# Side-chain changes in a minibinder designed against precorrin-2 C(20)-methyltransferase

The starting design was a helical minibinder of 66 residues, modelled against a loop-rich surface of bacterial precorrin-2 C(20)-methyltransferase. Its second helix ran through the middle of the site, with helices 1 and 4 supplying most of the other contacts.

Target sequence: MNGPDMREPDMSRLGTFWGIGVGPGPAGYIPLAALEALQQADLVFAPRARNAETSVALQCLEGIEIPPQRLREIEFNMDPDRTVLREHYAELAETIAVELRAGRNVAYLTIGDTLTYSTYGYILAALRDLLPGLPQRTFPGITSYAAAAAAMGWPLGEGKERTLILPCPEDAAALRLDIECHDIVVLMKIGARLSWVLELLRDMGIAEHCAFARRIGLPDEMLATGVNSLCATGAMGYLATLLIRKTPREKRHT

Starting design: MDEEFEAALAKLTLEELDSFTDFVEEAEQNFGPGEFLGPGMVDASIITQVYYALLYFVDKVEKRRQ

Structure prediction before any mutation:
């Protein structure tokens, strides 16, 4: 006779983990269901820059108060070594896991969408490994390219248009092929590559149909529709999004 | 400042340049691209923040090559 293995594991006593994307930019960029979860959380984890008065993610929640006793602002240093950074995320996940094991509900804030080019995925994966059966829900946020499109009135797709979203390729030949194969290309992670990207768009004769955005809703916001005259200087390609199409949107005035 | 930025970028290998692009994006998601460096960064422009992040990055990678 088998012993009683119908007992529920103590995992049924775990708190619920919520991943919440906020921003980018304007206050109020949070789904209502995520706001409800945030208000039910026993603890709210948010990254904070060293010596900042509050986290950037919490600034996206202007007008929504989190009692200070519920707030956990997590501070760590950036490091060029990916292994060191992964250790920081693992340590953060361990800290969160202690609270979840104690039955506390935890919300974790990240800027933008939770699962699109986001470090939140590292936290979620680590927590799933630490706490099999963890009750969790990840809420979507607003990606930088969706915010850029909205701010400039630049549709990311209509009808049967095909849209490619990718980190900037290594060279112009690869990017040209992507542009030729799609109706719209959204470039992320441009960085130092901006200058040859803009040159390619000029060489293809399409620069005036493209749009550039950086830091939507922040003091250093830069928006440009038409990029033929845009000069890539300094750090302009960092934290920037480029929206690319080969032809203008048609105006229905014929 | 743009000339100083380009000079610092020139100290990086191609692989390190790609790593720096990811580093800035990750810092933004966590804090702000240069705010983790100290109190002088809170009101700095994004250009200034990225420049000091680059100086920090270059210093770290150069020390690890030795």
């Amino acid at each position: 006779m088998n012993g009683p293995d119908m007992r529920e594991p103590d995992m049924s006593r775990l708190g619920t983990f919520w991943g919440i994307g906020v921003g980018p930019g304007p206050a109020g960029y949070i789904p209502l269901a995520a706001l409800e979860a945030l208000q039910q959380a026993d603890l709210v984890f948010a990254p904070r820059a060293r010596n900042a008065e509050t986290s950037v993610a919490l600034q996206c929640l202007e007008g929504i108060e989190i009692p200070p006793q519920r707030l956990r602002e997590i501070e760590f240093n950036m490091d060029p070594d990916r292994t060191v950074l992964r250790e920081h995320y693992a340590e953060l996940a361990e800290t969160i896991a202690v609270e979840l094991r104690a039955g506390r509900n935890v919300a974790y804030l990240t800027i933008g969408d939770t699962l699109t080019y986001s470090t939140y995925g590292y936290i979620l994966a680590a927590l799933r490994d630490l706490l099999p059966g963890l009750p969790q829900r990840t809420f979507p946020g607003i990606t930088s390219y969706a915010a850029a499109a909205a701010a400039m009135g630049w549709p990311l797709g209509e009808g049967k248009e095909r849209t490619l979203i990718l980190p900037c390729p290594e060279d112009a030949a690869a990017l040209r092929l992507d542009i030729e194969c799609h109706d719209i290309v959204v470039l992320m992670k441009i960085g130092a590559r901006l200058s040859w990207v803009l040159e390619l768009l000029r060489d293809m004769g399409i620069a005036e149909h493209c749009a550039f955005a950086r830091r939507i809703g922040l003091p250093d916001e830069m928006l440009a529709t038409g990029v033929n005259s845009l000069c890539a200087t300094g750090a302009m390609g960092y934290l920037a999004t480029l929206l690319i199409r080969k032809t203008p949107r048609e105006k229905r005035h014929t | 400042m743009d000339e100083e930025f380009e000079a610092a970028l020139a100290k990086l290998t191609l692989e390190e340049l790609d790593s720096f692009t990811d580093f800035v994006e990750e810092a933004e998601q966590n804090f702000g691209p240069g705010e983790f460096l100290g109190p002088g960064m809170v009101d700095a422009s994004i250009i200034t923040q990225v420049y000091y992040a680059l100086l920090y990055f270059v210093d770290k990678v150069e020390k690890r090559r030795q």

Along helix 2, binder residues D18, D22, E26 and E28 formed salt bridges with target R193, K189, R82 and R215, respectively. Nonpolar binder side chains covered two target patches, one around M78 and P80 and the other around A235, Y238 and L239. All structures and changes in binding were predicted computationally, and none was measured experimentally. Each trial was built on and compared with the best design up to that point, called the reference.

## Helix 2 and its flanking contacts

Trial 1 made the change F20I in helix 2, and predicted affinity fell sharply. Binder F20 had rested against target Y238, whereas the variant could not be placed reliably on the target. The shorter, branched isoleucine probably could not reproduce the contact between the two aromatic rings.

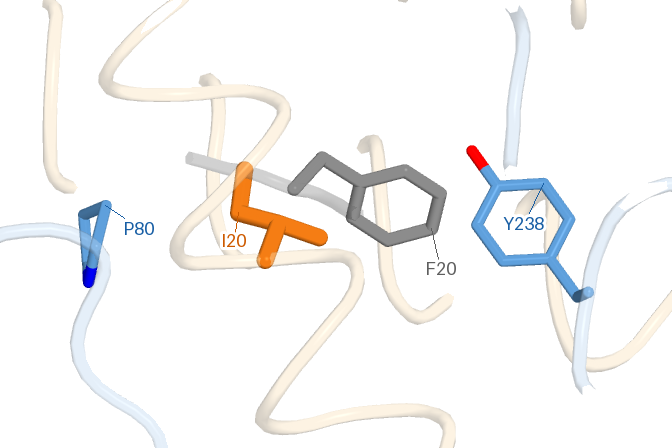
F20I is shown with target P80 and Y238, with the old side chain in gray, the new one in orange and target residues in blue. Each close-up shows one of several predicted models, with close polar atoms joined by dashes; the text counts only contacts that most of the models share.

Trial 2 combined D18R in helix 2 with I46N in helix 4, and the predicted effect was strongly negative. Binder D18 had paired with target R193, while I46 had lain against target R215, D220 and L239. No dependable binding mode emerged. Charge repulsion and lost nonpolar contact were both plausible causes, but could not be separated.

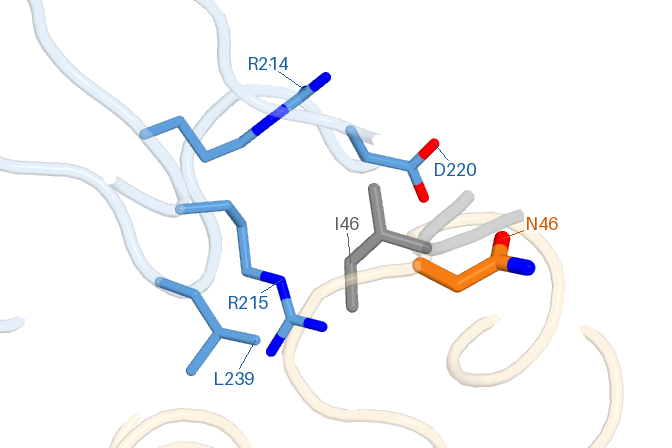
I46N is overlaid on the reference pose, beside target R214, R215, D220 and L239.

In trial 3, A27R in helix 2 caused a large decrease in predicted affinity. The alanine had sat against target M78, and with arginine the binder's position became uncertain. A space suited to a methyl group may have had no room for a long, charged side chain.

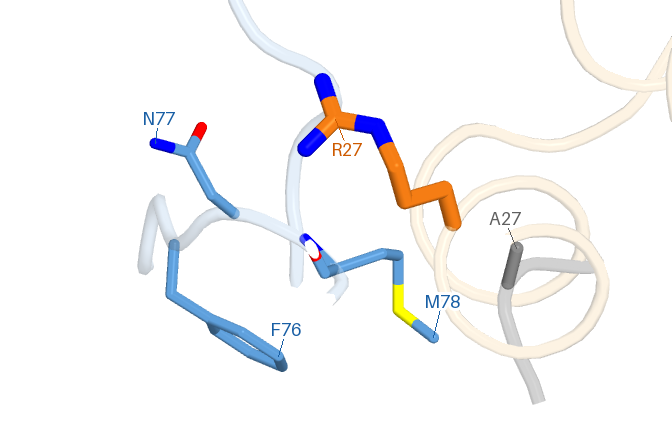
A27R is overlaid on the reference pose, near target F76, N77 and M78.

Trial 4 introduced L17Q and F31V, both in helix 2, and predicted affinity increased. Binder L17 had made no consistent contact, and Q17 only grazed target A192. Like the phenylalanine before it, V31 met target R48, A49 and F76, but it exchanged M78 for P47. New hydrogen bonds joined binder E6 and E25 to the backbone of target G234 and L239, respectively, and binder N30 to target T119. The smaller valine may have let the helix settle better, although neither change was tested alone. Both were carried into the new reference.

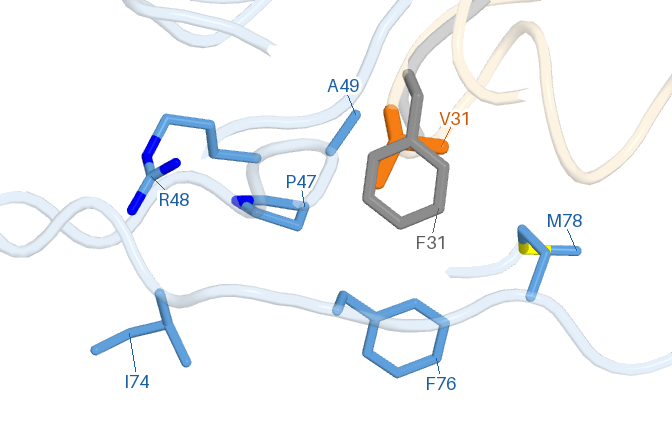
F31V is shown among target P47, R48, A49, F76 and M78.

## The target's Y238, T119 and P80 regions

Trial 5, F5P in helix 1, lowered predicted affinity. The phenylalanine had covered target G234, A235 and Y238, whereas proline made no lasting contact, and nearby binder D2 lost its hold on target T233 and G234. Removing the ring appeared to loosen this end of the helix.

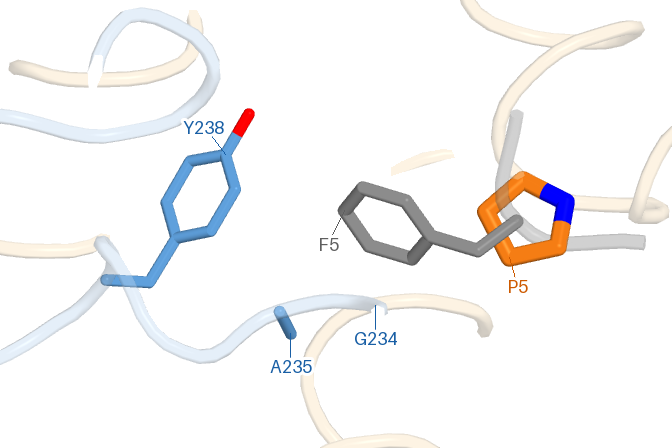
F5P is shown beside target G234, A235 and Y238.

For F20N in helix 2, trial 6, the predicted effect was strongly negative. With asparagine replacing the ring that had met target Y238, no reliable complex was obtained. Both a polar and an aliphatic replacement had now fared poorly, suggesting that phenylalanine's size and flat shape mattered beyond its hydrophobicity.

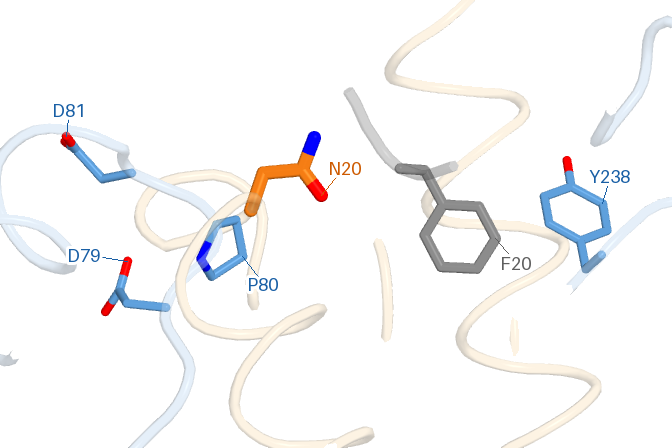
F20N is overlaid on the reference pose, with target D79, P80, D81 and Y238.

Trial 7 placed Q29Y in helix 2, and predicted affinity decreased. The glutamine had donated hydrogen bonds to the backbone of target Y117 and T119. Tyrosine leaned on target I111 instead, and binder D2, E6 and V31 each lost some contact. The rigid ring may have been difficult to accommodate here.

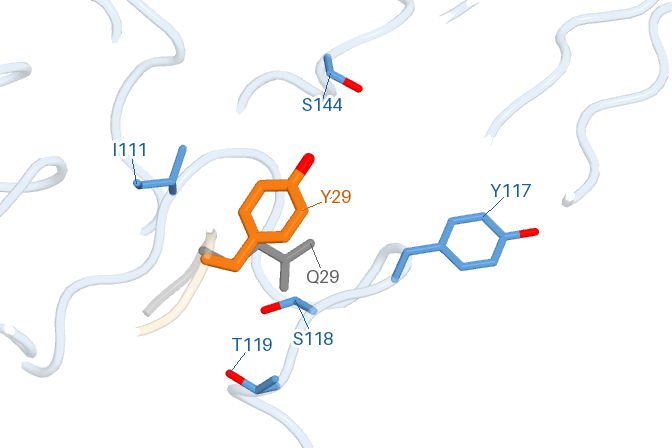
Q29Y is shown with target I111, Y117, S118 and T119.

In trial 8, Y56W in helix 4 left predicted affinity essentially unchanged. Tryptophan kept the tyrosine's contact with target P80 but lacked its hydrogen bond to the backbone of target M78, so that bond seemed to contribute little. The change was not retained.

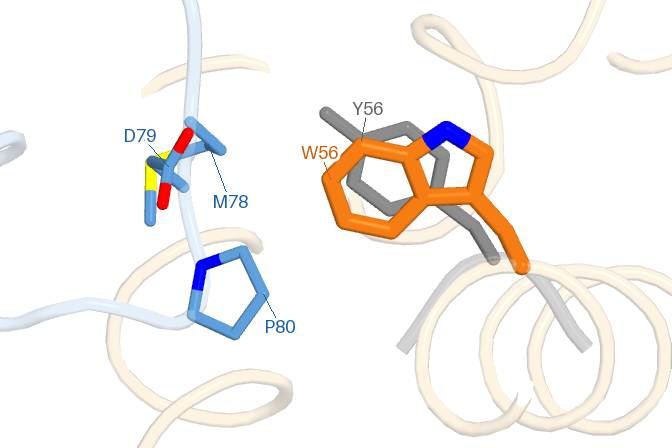
Y56W is shown next to target M78, D79 and P80.

Trial 9 tested T21W in helix 2, and predicted affinity dropped steeply. The threonine had fitted against target K189, and the variant had no well-defined placement. The bulky indole probably crowded a spot where the helix ran close to the target.

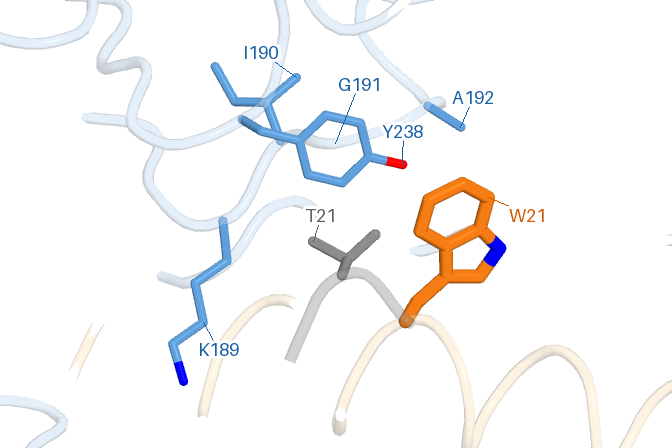
T21W is shown with target K189, G191, A192 and Y238.

The helix 2 change Q29M, in trial 10, had a neutral predicted effect and was not kept. Methionine lay along target Y117, S118 and T119 in place of glutamine's hydrogen bonds to the backbone. Packing by a flexible, unbranched chain apparently compensated in a way that tyrosine's had not.

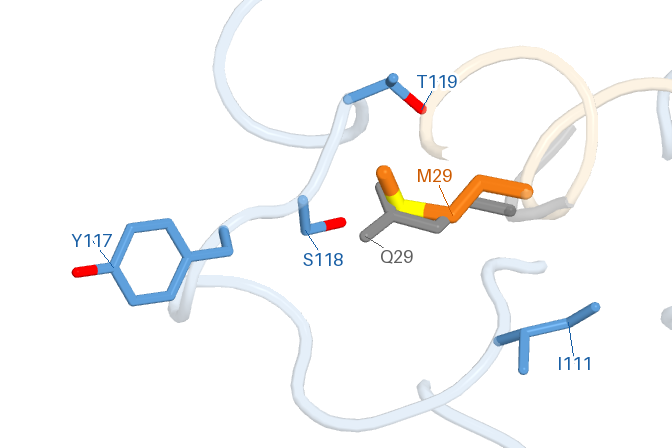
Q29M is shown among target I111, Y117, S118 and T119.

## Around the target's T233–A235 loop segment

With E6Q in helix 1, trial 11, predicted affinity stayed about level, and the reference was unaltered. The glutamate's hydrogen bond to the backbone of target G234 gave way to a glancing contact. Binder D2 gained a bond to the same residue's backbone, which may have offset the loss.

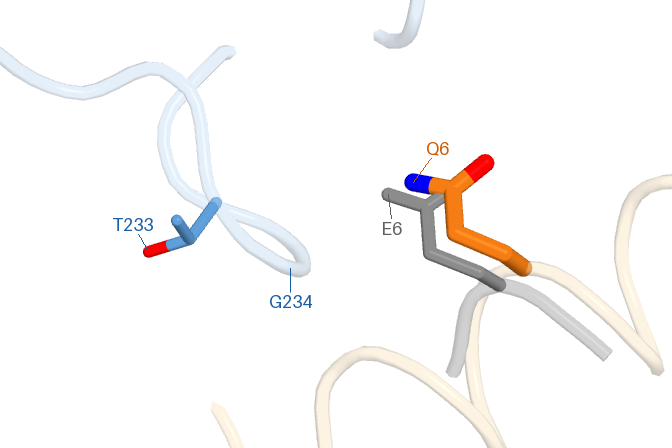
E6Q is shown beside target T233 and G234.

Trial 12 introduced F5D in helix 1, with a large negative predicted effect. Like proline, aspartate gave up the packing against target G234, A235 and Y238, and binder D2 again lost contacts. Both results pointed to the phenylalanine as an anchor, although the contacts did not explain why aspartate cost more.

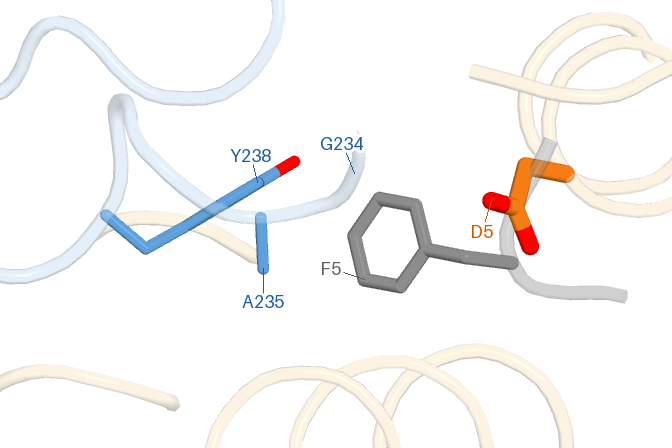
F5D is shown with target G234, A235 and Y238.

In trial 13, I47D in helix 4 raised predicted affinity. The isoleucine had touched target A235, whereas aspartate formed a salt bridge with target R214. Binder V24 also regained contact with target Y238, and binder Q29 gained a hydrogen bond to target S118. Pairing with the arginine was presumably worth more than the small nonpolar contact and the hydrogen bonds lost from helix 1. This variant became the reference.

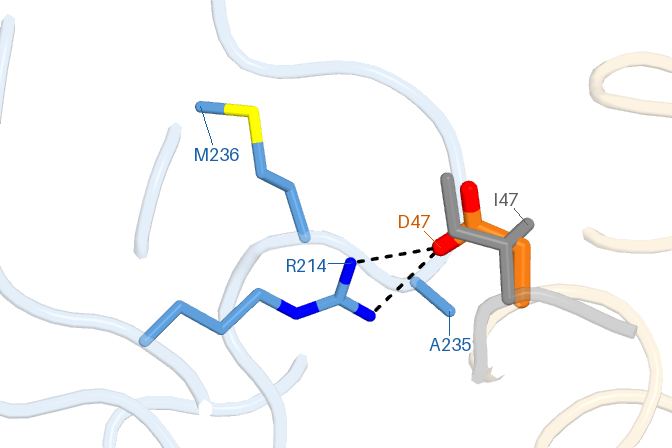
I47D is shown near target R214, A235 and M236.

Trial 14 paired D2L in helix 1 with E25P in helix 2, and predicted affinity decreased greatly. Leucine still met target T233 and proline still met target L239, but the hydrogen bonds to the backbone of target G234 and L239 were gone. Proline, which lacks an amide hydrogen, may also have distorted the central helix. The share due to each change remained unknown.

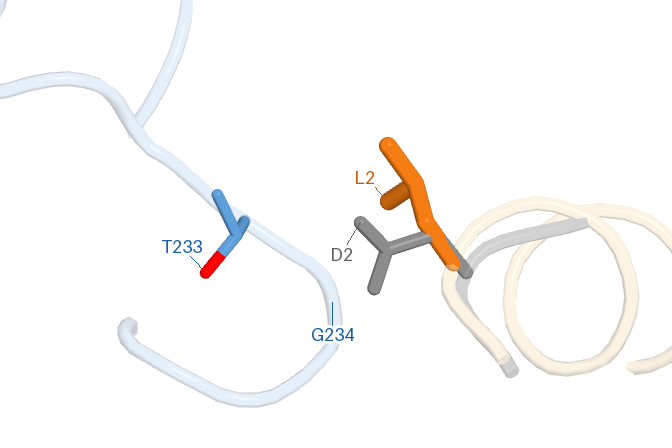
D2L is shown next to target T233 and G234.

## The end of helix 2 and its surroundings

Trial 15 combined N30E in helix 2 with V50S in helix 4, and the predicted effect was negative. Glutamate kept the asparagine's hydrogen bonds to target Y89 and T119, added one to Y108 and packed more widely. Serine only brushed target A235, where valine had covered both A235 and Y238. Burying a charge or losing nonpolar packing could have outweighed the added contacts, but the trial did not distinguish them.

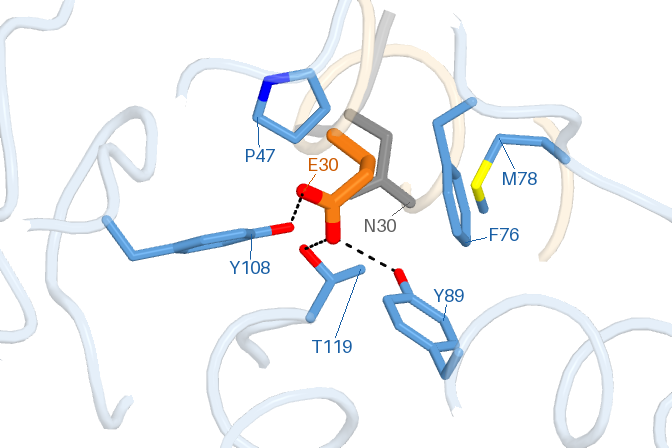
N30E is shown among target P47, F76, M78, Y89, Y108 and T119.

For P33L in helix 3, trial 16, the predicted effect was positive. Proline had only skimmed target R215 and L239, and leucine had no persistent partner, so direct contacts did not explain the gain. Removing proline may have let the neighbouring backbone adjust: binder Q29 traded its hydrogen bond with target Y117 for bonds to T110 and I111, and binder V31 returned to target P47. The salt bridge between binder K60 and target D79 was lost. The change was carried forward.

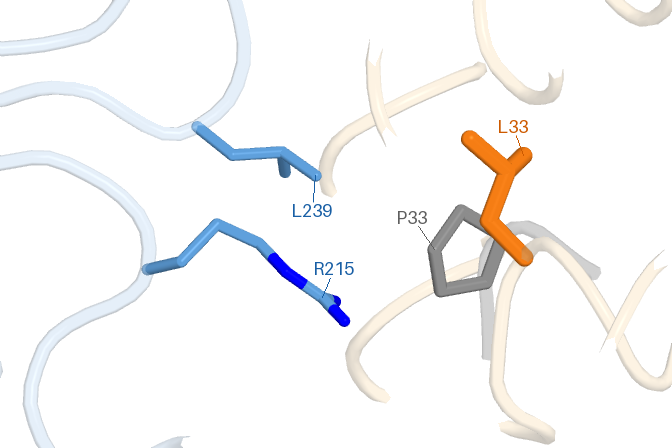
P33L is shown with target R215 and L239.

Trial 17, Q29E in helix 2, made no appreciable difference to predicted affinity and was not adopted. Glutamate preserved the hydrogen bonds to target T110, S118 and T119, though not the one to the backbone of target I111. Its similar length and ability to accept bonds from hydroxyl groups probably made it an adequate substitute.

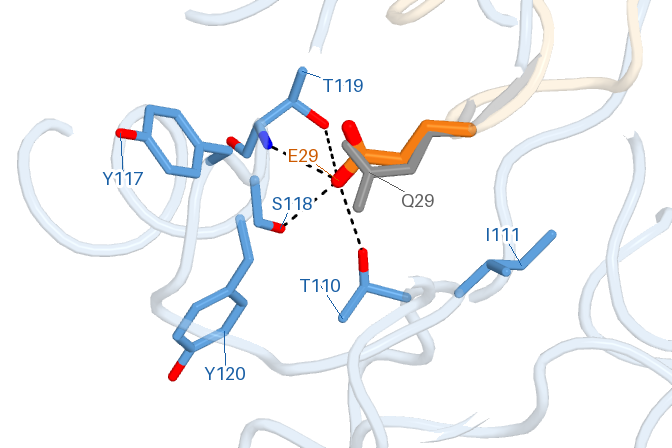
Q29E is shown with target T110, I111, S118 and T119.

## The complete interface

The best design was that of trial 16, which carried L17Q, F31V, P33L and I47D. Its predicted affinity was far higher than that of the starting design, and its interface was modelled with confidence.

Final design: MDEEFEAALAKLTLEEQDSFTDFVEEAEQNVGLGEFLGPGMVDASIDTQVYYALLYFVDKVEKRRQ

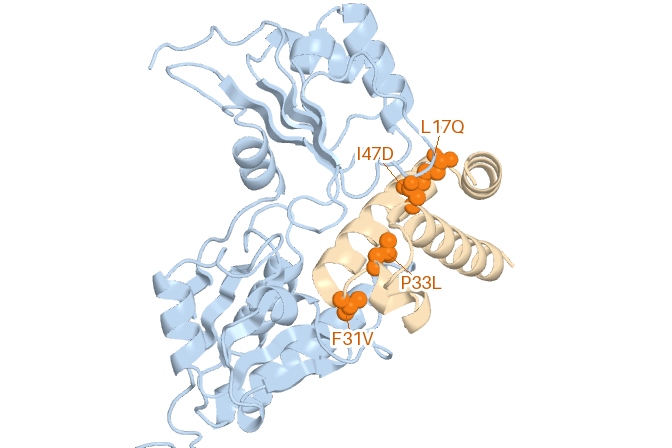
The whole final complex is shown with the target in pale blue, the binder in pale orange and side chains that differ from the start as orange spheres.

Overall, the predictions favored phenylalanines at binder positions 5 and 20 against target Y238, and small side chains at binder positions 21 and 27 against target K189 and M78. They preferred aspartate at binder position 47, facing target R214, alongside the helix 2 acids that met the target's other basic residues. Binder position 29 accepted flexible glutamine, glutamate or methionine, and leucine was preferred to proline at position 33. Support for binder Q17 and V31, and for keeping nonpolar I46 and V50, came only from paired changes.

The predictions disfavored removing either aromatic anchor and placing bulky side chains at binder positions 21, 27 or 29. Paired changes also cautioned, less firmly, against a positive charge facing target R193, a glutamate at binder position 30 and a proline within helix 2.